# Reshaping an antibody interface against KhpA, step by step

How does an antibody grip a surface where charged and oily side chains sit side by side? This site on KhpA, a bacterial RNA-binding protein, spans strands rich in aspartate and glutamate, interspersed with leucine and isoleucine and bordered by helices and loops. Covering the nonpolar groups is generally favorable, but it also strips water from the neighboring acids, which then need polar partners.

The target sequence: MRDLVAMMARGIVDRPDAVRVDIIEPGTDALLELSVDPDDLGHVIGRQGRTARALRQALGAAAAKQDRQAGLEIAD

The starting antibody Fv: VH: QVQLVQSGAEVKKPGASVKVSCKASGYTFTGGYIHWVRQAPGQGLEWMGRIPHDGFPDKYAPRLQDRVTMTRDTSTSTVYMELSSLRSEDTAVYYCARFRRNNSSYWGQGTTVTVSS VL: DVVMTQSPLSLPVTLGQPASISCKSSQSLLYDDGINYLNWFQQRPGQSPRRLIYWGFNRASGVPDRFSGSGSGTDFTLKISRVEAEDVGVYYCMQSLEPPYTFGQGTRLEIK

Co-folded model of the target and the binder:
Amino acid sequence: MRDLVAMMARGIVDRPDAVRVDIIEPGTDALLELSVDPDDLGHVIGRQGRTARALRQALGAAAAKQDRQAGLEIAD
Amino acid sequence: QVQLVQSGAEVKKPGASVKVSCKASGYTFTGGYIHWVRQAPGQGLEWMGRIPHDGFPDKYAPRLQDRVTMTRDTSTSTVYMELSSLRSEDTAVYYCARFRRNNSSYWGQGTTVTVSS
Amino acid sequence: DVVMTQSPLSLPVTLGQPASISCKSSQSLLYDDGINYLNWFQQRPGQSPRRLIYWGFNRASGVPDRFSGSGSGTDFTLKISRVEAEDVGVYYCMQSLEPPYTFGQGTRLEIK
Repeated sequence: MRDLVAMMARGIVDRPDAVRVDIIEPGTDALLELSVDPDDLGHVIGRQGRTARALRQALGAAAAKQDRQAGLEIAD
Repeated sequence: QVQLVQSGAEVKKPGASVKVSCKASGYTFTGGYIHWVRQAPGQGLEWMGRIPHDGFPDKYAPRLQDRVTMTRDTSTSTVYMELSSLRSEDTAVYYCARFRRNNSSYWGQGTTVTVSS
Repeated sequence: DVVMTQSPLSLPVTLGQPASISCKSSQSLLYDDGINYLNWFQQRPGQSPRRLIYWGFNRASGVPDRFSGSGSGTDFTLKISRVEAEDVGVYYCMQSLEPPYTFGQGTRLEIK
């Protein structure tokens, strides 16, 4: 799941080398944190938060295939 | 610079409720990723729960889950912790905190809640 | 719940000498990502806690290098290589592997 978020974010941002995904809470209800270059924050949030919502939906779907839940915090 | 500023001290009677606020400043609040930890006088730390972003469930310590509710107001960058049916053993300092992987945690200054008859 | 047990609970230390605090968990804190979800906190008198160590051995930003963490699985140690006056306080380990997150009882470090 961490690698999925990192791959998606690297495809969106101008500075893929600055993409970092950390696990805040492991386990069946995992909580991940995405960090990007500050100038890329708008790219990962998107207009009206649409990109962030899509990232969270993709992560949630991947987690559900493994009988898990996963949340995504975006560090600013 | 990130700061967490909590509401002031409270004195309550048994059976009442208390609502403690925790306001984030020094950055754009992007979610409700805040933990609550309490400390009874002369005792250690007890994790109460945390509130993340919308769409991911809150988690509460099982000992408290029937009495605690955490909410947020993103327009004011504020998280709230409400504890109901107060007992004398709920007398403590209540902290809000944000834990980040690569940095020291940010903690509020603490809110003293005293429950006495 | 994961039970965290610290020893000693009281630790008088001579200024400039090393200090060592043990933390044991009732279950392994090593996750399948190779990370031990173990934290160390310091609470100075009258202050909020602050994190010293995350993931068993990583120092948080701004923490002096005289603090070091070690251990894996169920057994963890916080070491202070040379105790200074500002190190007086209570030290807590905390597991962040599995909610509810749980703390050890605390170790009170005092200068003798």

All structures and outcomes here come from computation, and none from experiment. Each step makes one or more replacements in the incumbent, the best design so far. Antibody residues are labeled VH or VL, and residues without a chain label belong to KhpA. Numbering is sequential along each chain.

## Step 1: VH Phe56→Asn

VH Phe56, in CDR-H2, lies against KhpA's Asp29, Leu31, Gln69, Ala70 and Gly71. With asparagine there, predicted binding is much weaker, and the starting design stays. The model cannot place this variant reliably, but a small amide is probably a poor substitute for a broad nonpolar ring.

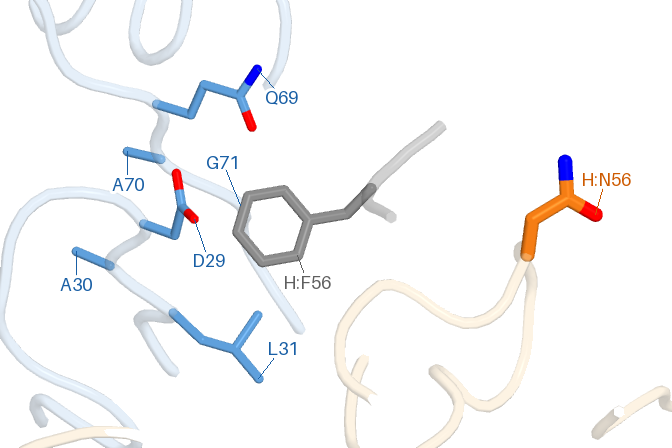
VH Phe56→Asn overlaid on the earlier pose near Asp29, Leu31 and Gln69 to Gly71, with the old side chain gray, the new one orange and target residues blue. Dashes in these pictures mark polar contacts in a single prediction; the text goes by what most predictions agree on, which may be fewer bonds.

## Step 2: VH Phe56→Lys

The same ring, resting on Leu31 and its neighbors, gives way to lysine. The variant is less likely to bind, by the model, and is dropped. No dependable pose emerges. Lysine's hydrocarbon stem or its attraction to Asp29 might explain why it costs less than asparagine.

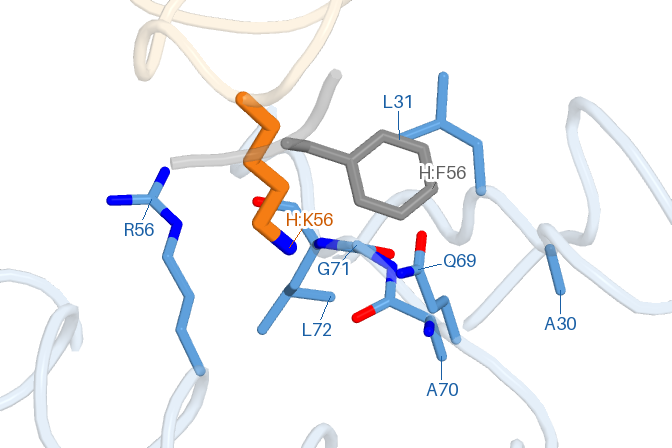
VH Phe56→Lys on the earlier pose, with target residues including Leu31, Arg56 and Gln69 to Leu72.

## Step 3: VH Tyr33→Phe

In CDR-H1, VH Tyr33 touches Ile24, Leu31 and Glu73, and phenylalanine removes only its hydroxyl. Predicted binding is weaker, so tyrosine stays. The variant's geometry is uncertain, though a ring this close to acids may be easier to accommodate with a polar tip.

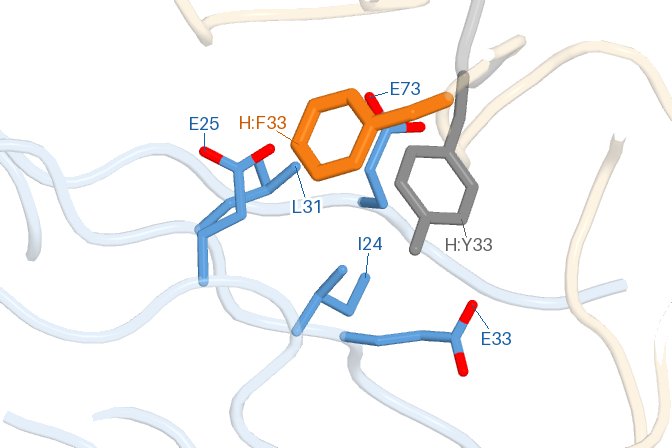
VH Tyr33→Phe on the earlier pose, beside target Ile24, Glu25, Leu31, Glu33 and Glu73.

## Step 4: VH Thr28→Arg + His53→Trp + Phe56→Lys

VH Thr28 in CDR-H1 grazes Asp76. In CDR-H2, VH His53 contacts Arg56 and hydrogen-bonds with Leu72 and Glu73, while VH Phe56 covers the Leu31 patch. Replacing all three makes predicted binding much weaker, and none is kept. The pose is unresolved. Lysine already hurts alone, and any further harm cannot be divided between the other replacements.

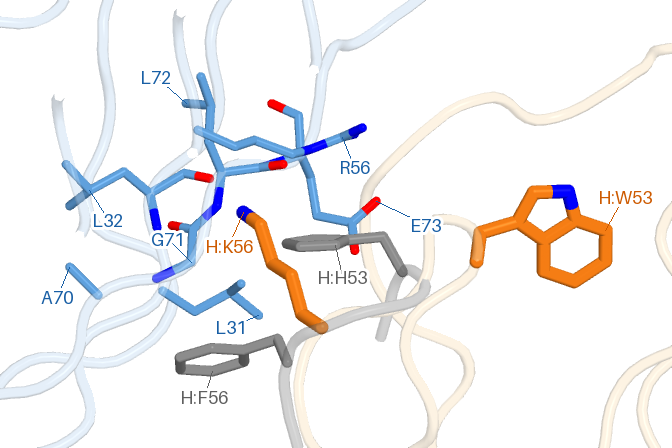
VH His53→Trp + Phe56→Lys on the earlier pose, near target Leu31, Arg56 and Ala70 to Glu73.

## Step 5: VH Tyr27→Lys + Tyr33→Ile + Lys59→Asn

VH Tyr27 in CDR-H1 brushes Asp76, VH Tyr33 meets Ile24, Leu31 and Glu73, and VH Lys59 in CDR-H2 forms a salt bridge with Asp29. Predicted binding is about the same, so the incumbent holds.

Isoleucine keeps the packing partners of VH Tyr33, while the other new residues make no lasting contact. The Asp29 bridge disappears, and one appears between VH Arg98 and Asp76. Gains and losses may be cancelling.

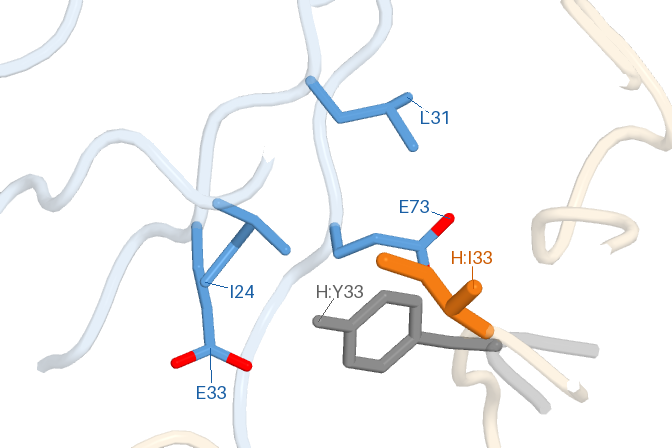
VH Tyr33→Ile with target Ile24, Leu31, Glu33 and Glu73.

## Step 6: VH Tyr33→Leu

Now only the tyrosine facing Ile24, Leu31 and Glu73 changes. Predicted binding is stronger, and this variant becomes the incumbent.

Leucine sits against Leu31 and Glu73, and its backbone hydrogen-bonds to Glu73. Elsewhere, VH Arg98 pairs with Asp76 and VL Trp55 reaches Asp22, although some packing at Gly27 and Asp29 is lost. A smaller nonpolar side chain plausibly lets the backbone approach the acid while still covering Leu31.

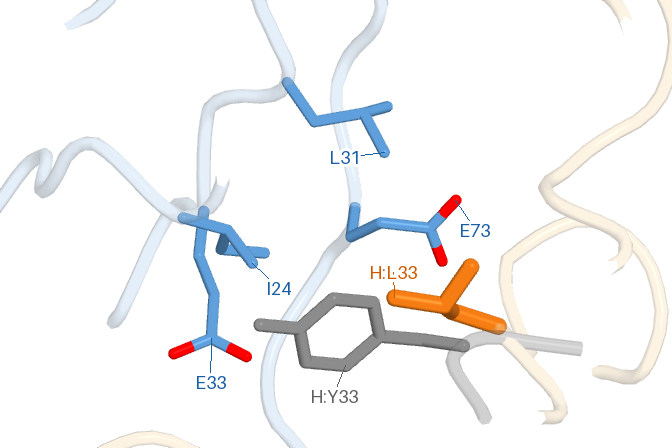
VH Tyr33→Leu with target Ile24, Leu31, Glu33 and Glu73.

## Step 7: VH Asn102→Asp

VH Asn102, in CDR-H3, has no consistent partner on KhpA at this stage. Aspartate leaves predicted binding essentially unchanged and is not adopted. It finds no partner either, which probably explains why the added charge matters so little.

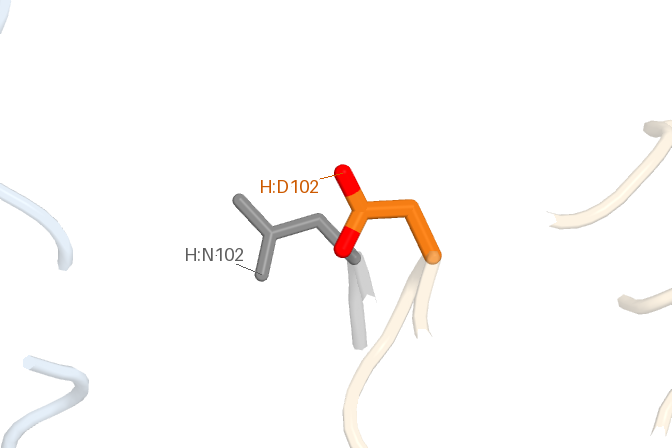
VH Asn102→Asp, with no target residue near enough to draw.

## Step 8: VH Thr28→Asp + Arg50→Ile + Lys59→Ser

VH Thr28 skims Asp76, while VH Arg50 and VH Lys59 in CDR-H2 form salt bridges with Glu25 and Asp29, respectively. By the model, this variant is far less likely to bind, and it is discarded. There is no trustworthy pose, but removing two positive charges and adding a negative one probably suits an acidic surface badly. No single replacement can be blamed.

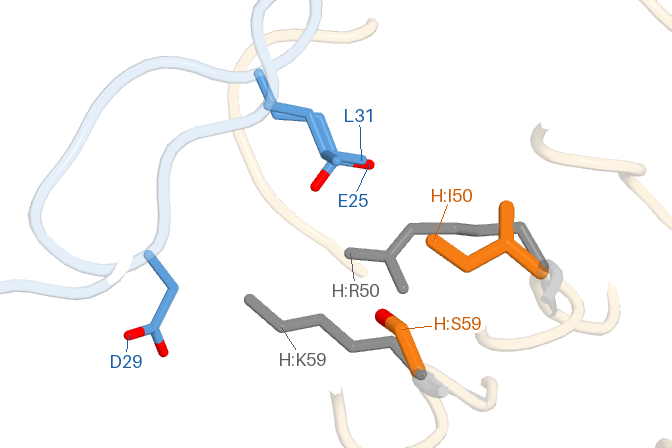
VH Arg50→Ile + Lys59→Ser on the earlier pose, with target Glu25, Asp29 and Leu31.

## Step 9: VH Leu33→His

Histidine replaces the leucine that rests on Leu31 and Glu73. Predicted binding becomes much weaker, so leucine remains. The model settles on no clear arrangement. A rigid, polar ring presumably cannot reproduce leucine's fit against Leu31.

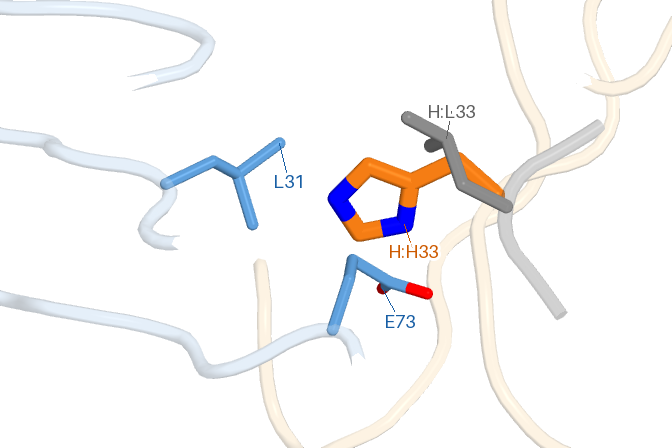
VH Leu33→His on the earlier pose, next to target Leu31 and Glu73.

## Step 10: VH Arg101→Val

In CDR-H3, VH Arg101 forms a salt bridge with Asp22 but also lies close to the positive Arg20. With valine, the design is more likely to bind, by the model, and takes over as incumbent.

Valine nestles against Asp22, Ile24 and Glu33, and its backbone hydrogen-bonds to Glu33. These contacts, together with relief from charge repulsion, seem to outweigh the lost bridge. The value of an ion pair depends on the charges around it.

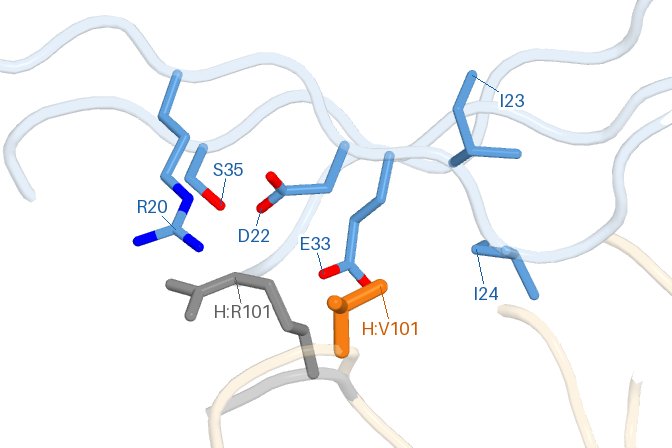
VH Arg101→Val among target Arg20, Asp22, Ile23, Ile24, Glu33 and Ser35.

## Step 11: VH Leu33→Asn

In this incumbent, VH Leu33 touches Ile24 as well as Leu31 and Glu73. Asparagine, similar in size but polar, gives weaker predicted binding and is set aside. It keeps the Glu73 contacts, including the backbone hydrogen bond, but loses Ile24 and Leu31. That points to nonpolar packing as leucine's advantage.

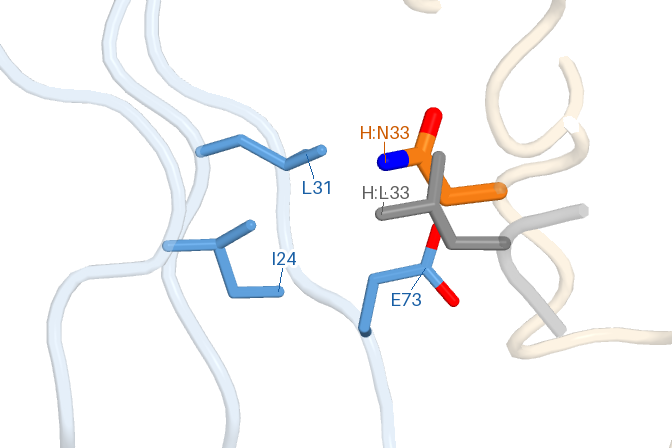
VH Leu33→Asn with target Ile24, Leu31 and Glu73.

## Step 12: VH Thr30→Ile + Pro52→Ala + Arg100→Ile

Each heavy-chain CDR receives a replacement. At this point VH Thr30 has no stable contact, VH Pro52 just reaches Leu31 and Glu73, and VH Arg100 lies against Asp76, hydrogen-bonding to its backbone. Predicted binding is stronger, and all three replacements carry forward.

The backbone of VH Ile30 hydrogen-bonds to Arg56, VH Ile100 rests on Ala75, and VH Ala52 has no regular partner. VH Phe56 and VH Pro57 gain packing, while a few other contacts fade, including that between VH Leu33 and Ile24. The loops may be seating better together, but the credit cannot be assigned individually.

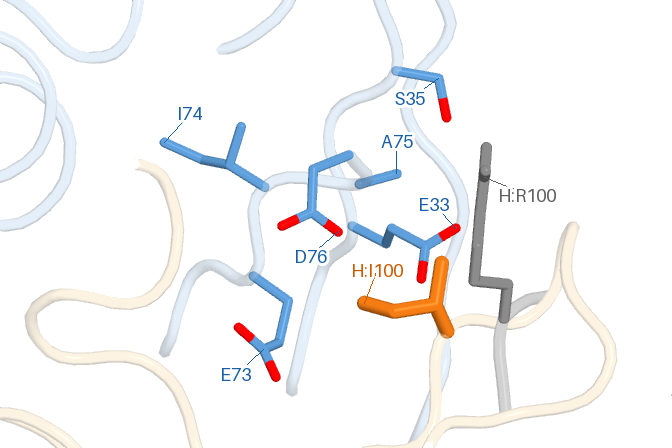
VH Arg100→Ile with target Glu33, Ser35 and Glu73 to Asp76.

## Step 13: VH Phe56→Glu

VH Phe56 now spans Asp29 to Leu31 and Gln69 to Gly71. Glutamate makes predicted binding much weaker and is rejected. Only a glancing contact with Gly71 survives there, and VH His53 loses its hydrogen bond to Leu72. Uncovering the patch is the likely cost, perhaps compounded by placing an acid near Asp29.

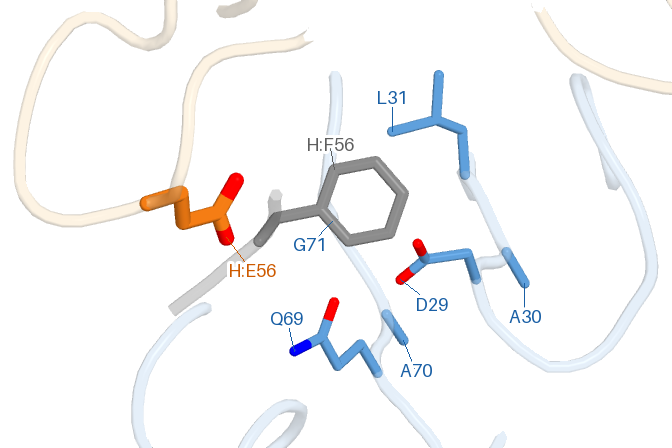
VH Phe56→Glu with target Asp29 to Leu31 and Gln69 to Gly71.

## Step 14: VH Ile100→Tyr

The CDR-H3 isoleucine beside Ala75 becomes tyrosine. The result is far less likely to bind, by the model, and the incumbent stands.

Tyrosine lies instead against Asp22, Ile24 and Glu33, hydrogen-bonding to the last. Meanwhile VH Leu33 loses its packing with Glu73, VH Pro57 leaves Asp29, and VH Asn102 loses a hydrogen bond to Ser35. The bulky ring may gain its own contacts by disturbing the wider fit.

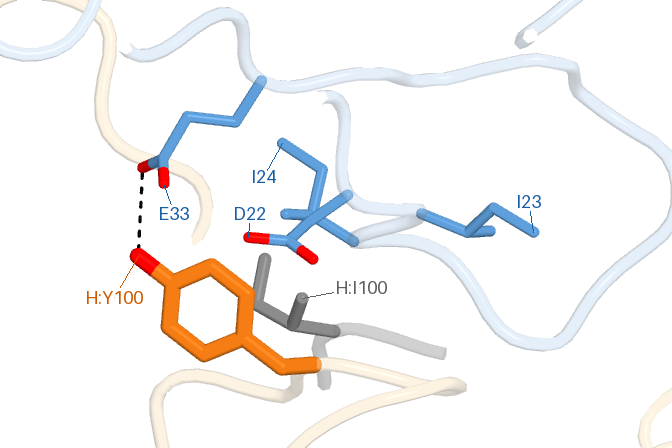
VH Ile100→Tyr, with the old binder overlaid on the new pose, near target Asp22, Ile23, Ile24 and Glu33.

## Step 15: VH Thr28→Ile + Phe29→Ser + His53→Glu

VH Thr28 now touches Leu41 and Ile45 and hydrogen-bonds to Asp76, while neighboring VH Phe29 has no persistent target contact. VH His53 meets Arg56 and Gly71 and hydrogen-bonds to the Leu72 backbone. Predicted binding is weaker, and nothing is retained.

VH Glu53 gains a salt bridge with Arg56 but gives up the Leu72 bond. VH Ile28 only grazes Asp76, and VH Ser29 stays unengaged. The new bridge apparently cannot repay the combined losses.

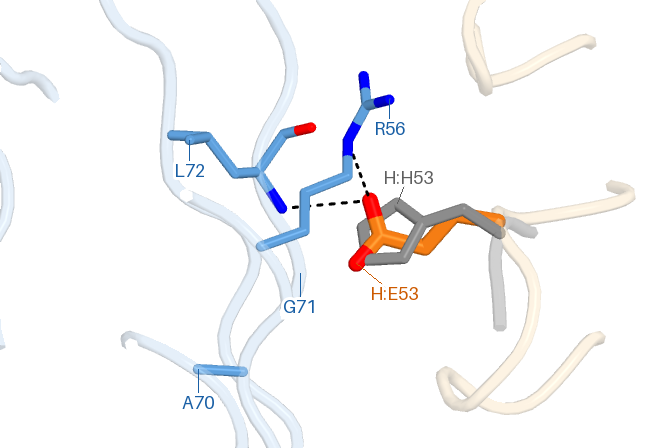
VH His53→Glu with target Arg56, Ala70, Gly71 and Leu72.

## Step 16: VH Phe56→Trp + VH Val101→Thr + VL Pro99→Leu

VH Phe56 covers its usual patch, VH Val101 touches Ile24 and bonds to Glu33, and VL Pro99 in CDR-L3 leans on Glu25. The combination is less likely to bind, by the model, and is passed over.

Tryptophan reaches the same residues as phenylalanine. Threonine adds a hydrogen bond to Glu33 but leaves Ile24, and leucine scarcely reaches Glu25. Lost packing may be responsible, and tryptophan's own effect remains unknown.

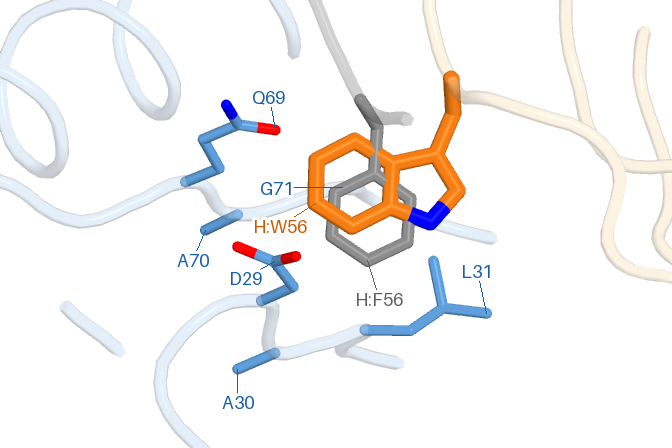
VH Phe56→Trp with target Asp29 to Leu31 and Gln69 to Gly71.

## Step 17: VH Phe99→Asn

VH Phe99, in CDR-H3, makes only light contact with Ile24, Glu33 and Glu73. With asparagine, predicted binding is weaker, so phenylalanine stays. The amide hydrogen-bonds to Glu33, but VH Ile100 leaves Ala75, and VH Val101 and VH Asn102 lose their bonds to Glu33 and Ser35. The ring may help hold the loop in shape.

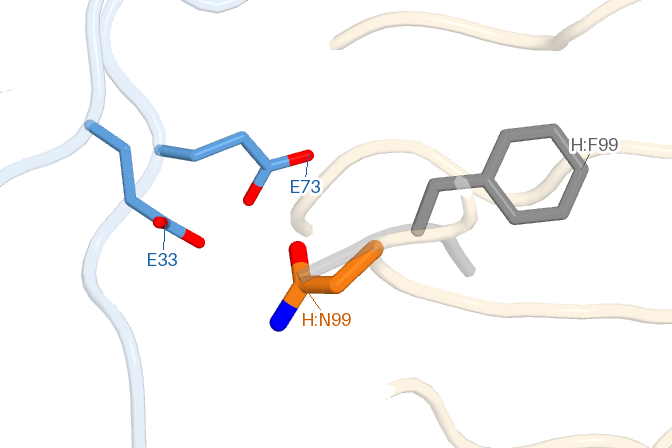
VH Phe99→Asn with target Glu33 and Glu73.

## Step 18: VH Gly32→Asp

VH Gly32, in CDR-H1, sits at the fringe of Arg56 and Glu73. The aspartate variant is about as likely to bind, by the model, and the incumbent is kept. A salt bridge forms with Arg56, but repulsion from Glu73 and lost CDR-H3 contacts with Ile24 and Ser35 may offset it.

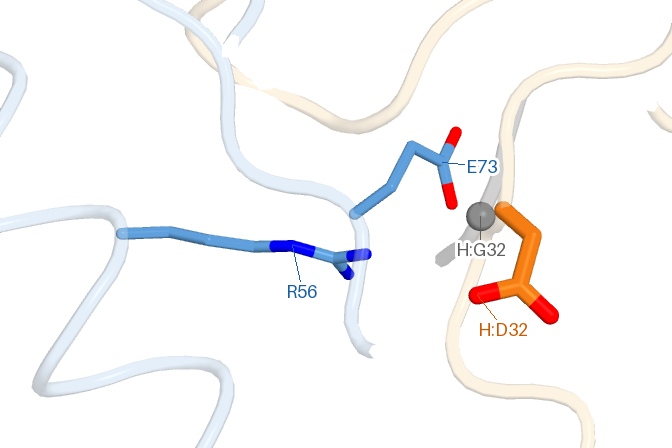
VH Gly32→Asp with target Arg56 and Glu73.

## The resulting design

The best design is the one from step 12, carrying VH Thr30→Ile + Tyr33→Leu + Pro52→Ala + Arg100→Ile + Arg101→Val, with VL unchanged. Its predicted binding is much stronger than the starting design's, and its interface is modelled with confidence.

Its sequence: VH: QVQLVQSGAEVKKPGASVKVSCKASGYTFIGGLIHWVRQAPGQGLEWMGRIAHDGFPDKYAPRLQDRVTMTRDTSTSTVYMELSSLRSEDTAVYYCARFIVNNSSYWGQGTTVTVSS VL: DVVMTQSPLSLPVTLGQPASISCKSSQSLLYDDGINYLNWFQQRPGQSPRRLIYWGFNRASGVPDRFSGSGSGTDFTLKISRVEAEDVGVYYCMQSLEPPYTFGQGTRLEIK

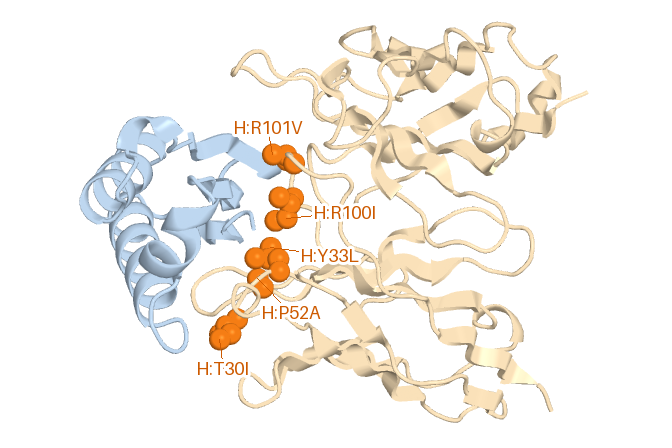
The whole final complex, with KhpA pale blue, the antibody pale orange and side chains that differ from the start as orange spheres.

## What KhpA wants from a binder

The predictions favor nonpolar side chains fitted to the patches between the acids. VH 56 does best with phenylalanine across Leu31 and Gln69 to Gly71, VH 33 with leucine against Leu31, and VH 101 with valine beside Ile24. At the latter two positions, the backbone supplies a hydrogen bond to a nearby glutamate. VH 100 prefers isoleucine to tyrosine, and VH 99 phenylalanine to asparagine, possibly for loop support.

Polar contacts surround this packing in the modelled complex. VH Arg50 pairs with Glu25, VH Lys59 with Asp29, and VH Arg98 with Glu73 and Asp76, while VH His53 bonds to the Leu72 backbone. VL aromatics line Asp22 to Pro26. None of these residues is tested alone, so their individual worth is less certain.

The predictions argue against asparagine or charged residues at VH 56, histidine, asparagine or phenylalanine at VH 33, and arginine at VH 101, close to Arg20. They also disfavor combinations that strip positive charge from opposite the acids. A new hydrogen bond or salt bridge is no assurance of stronger predicted binding when it costs the packing around it.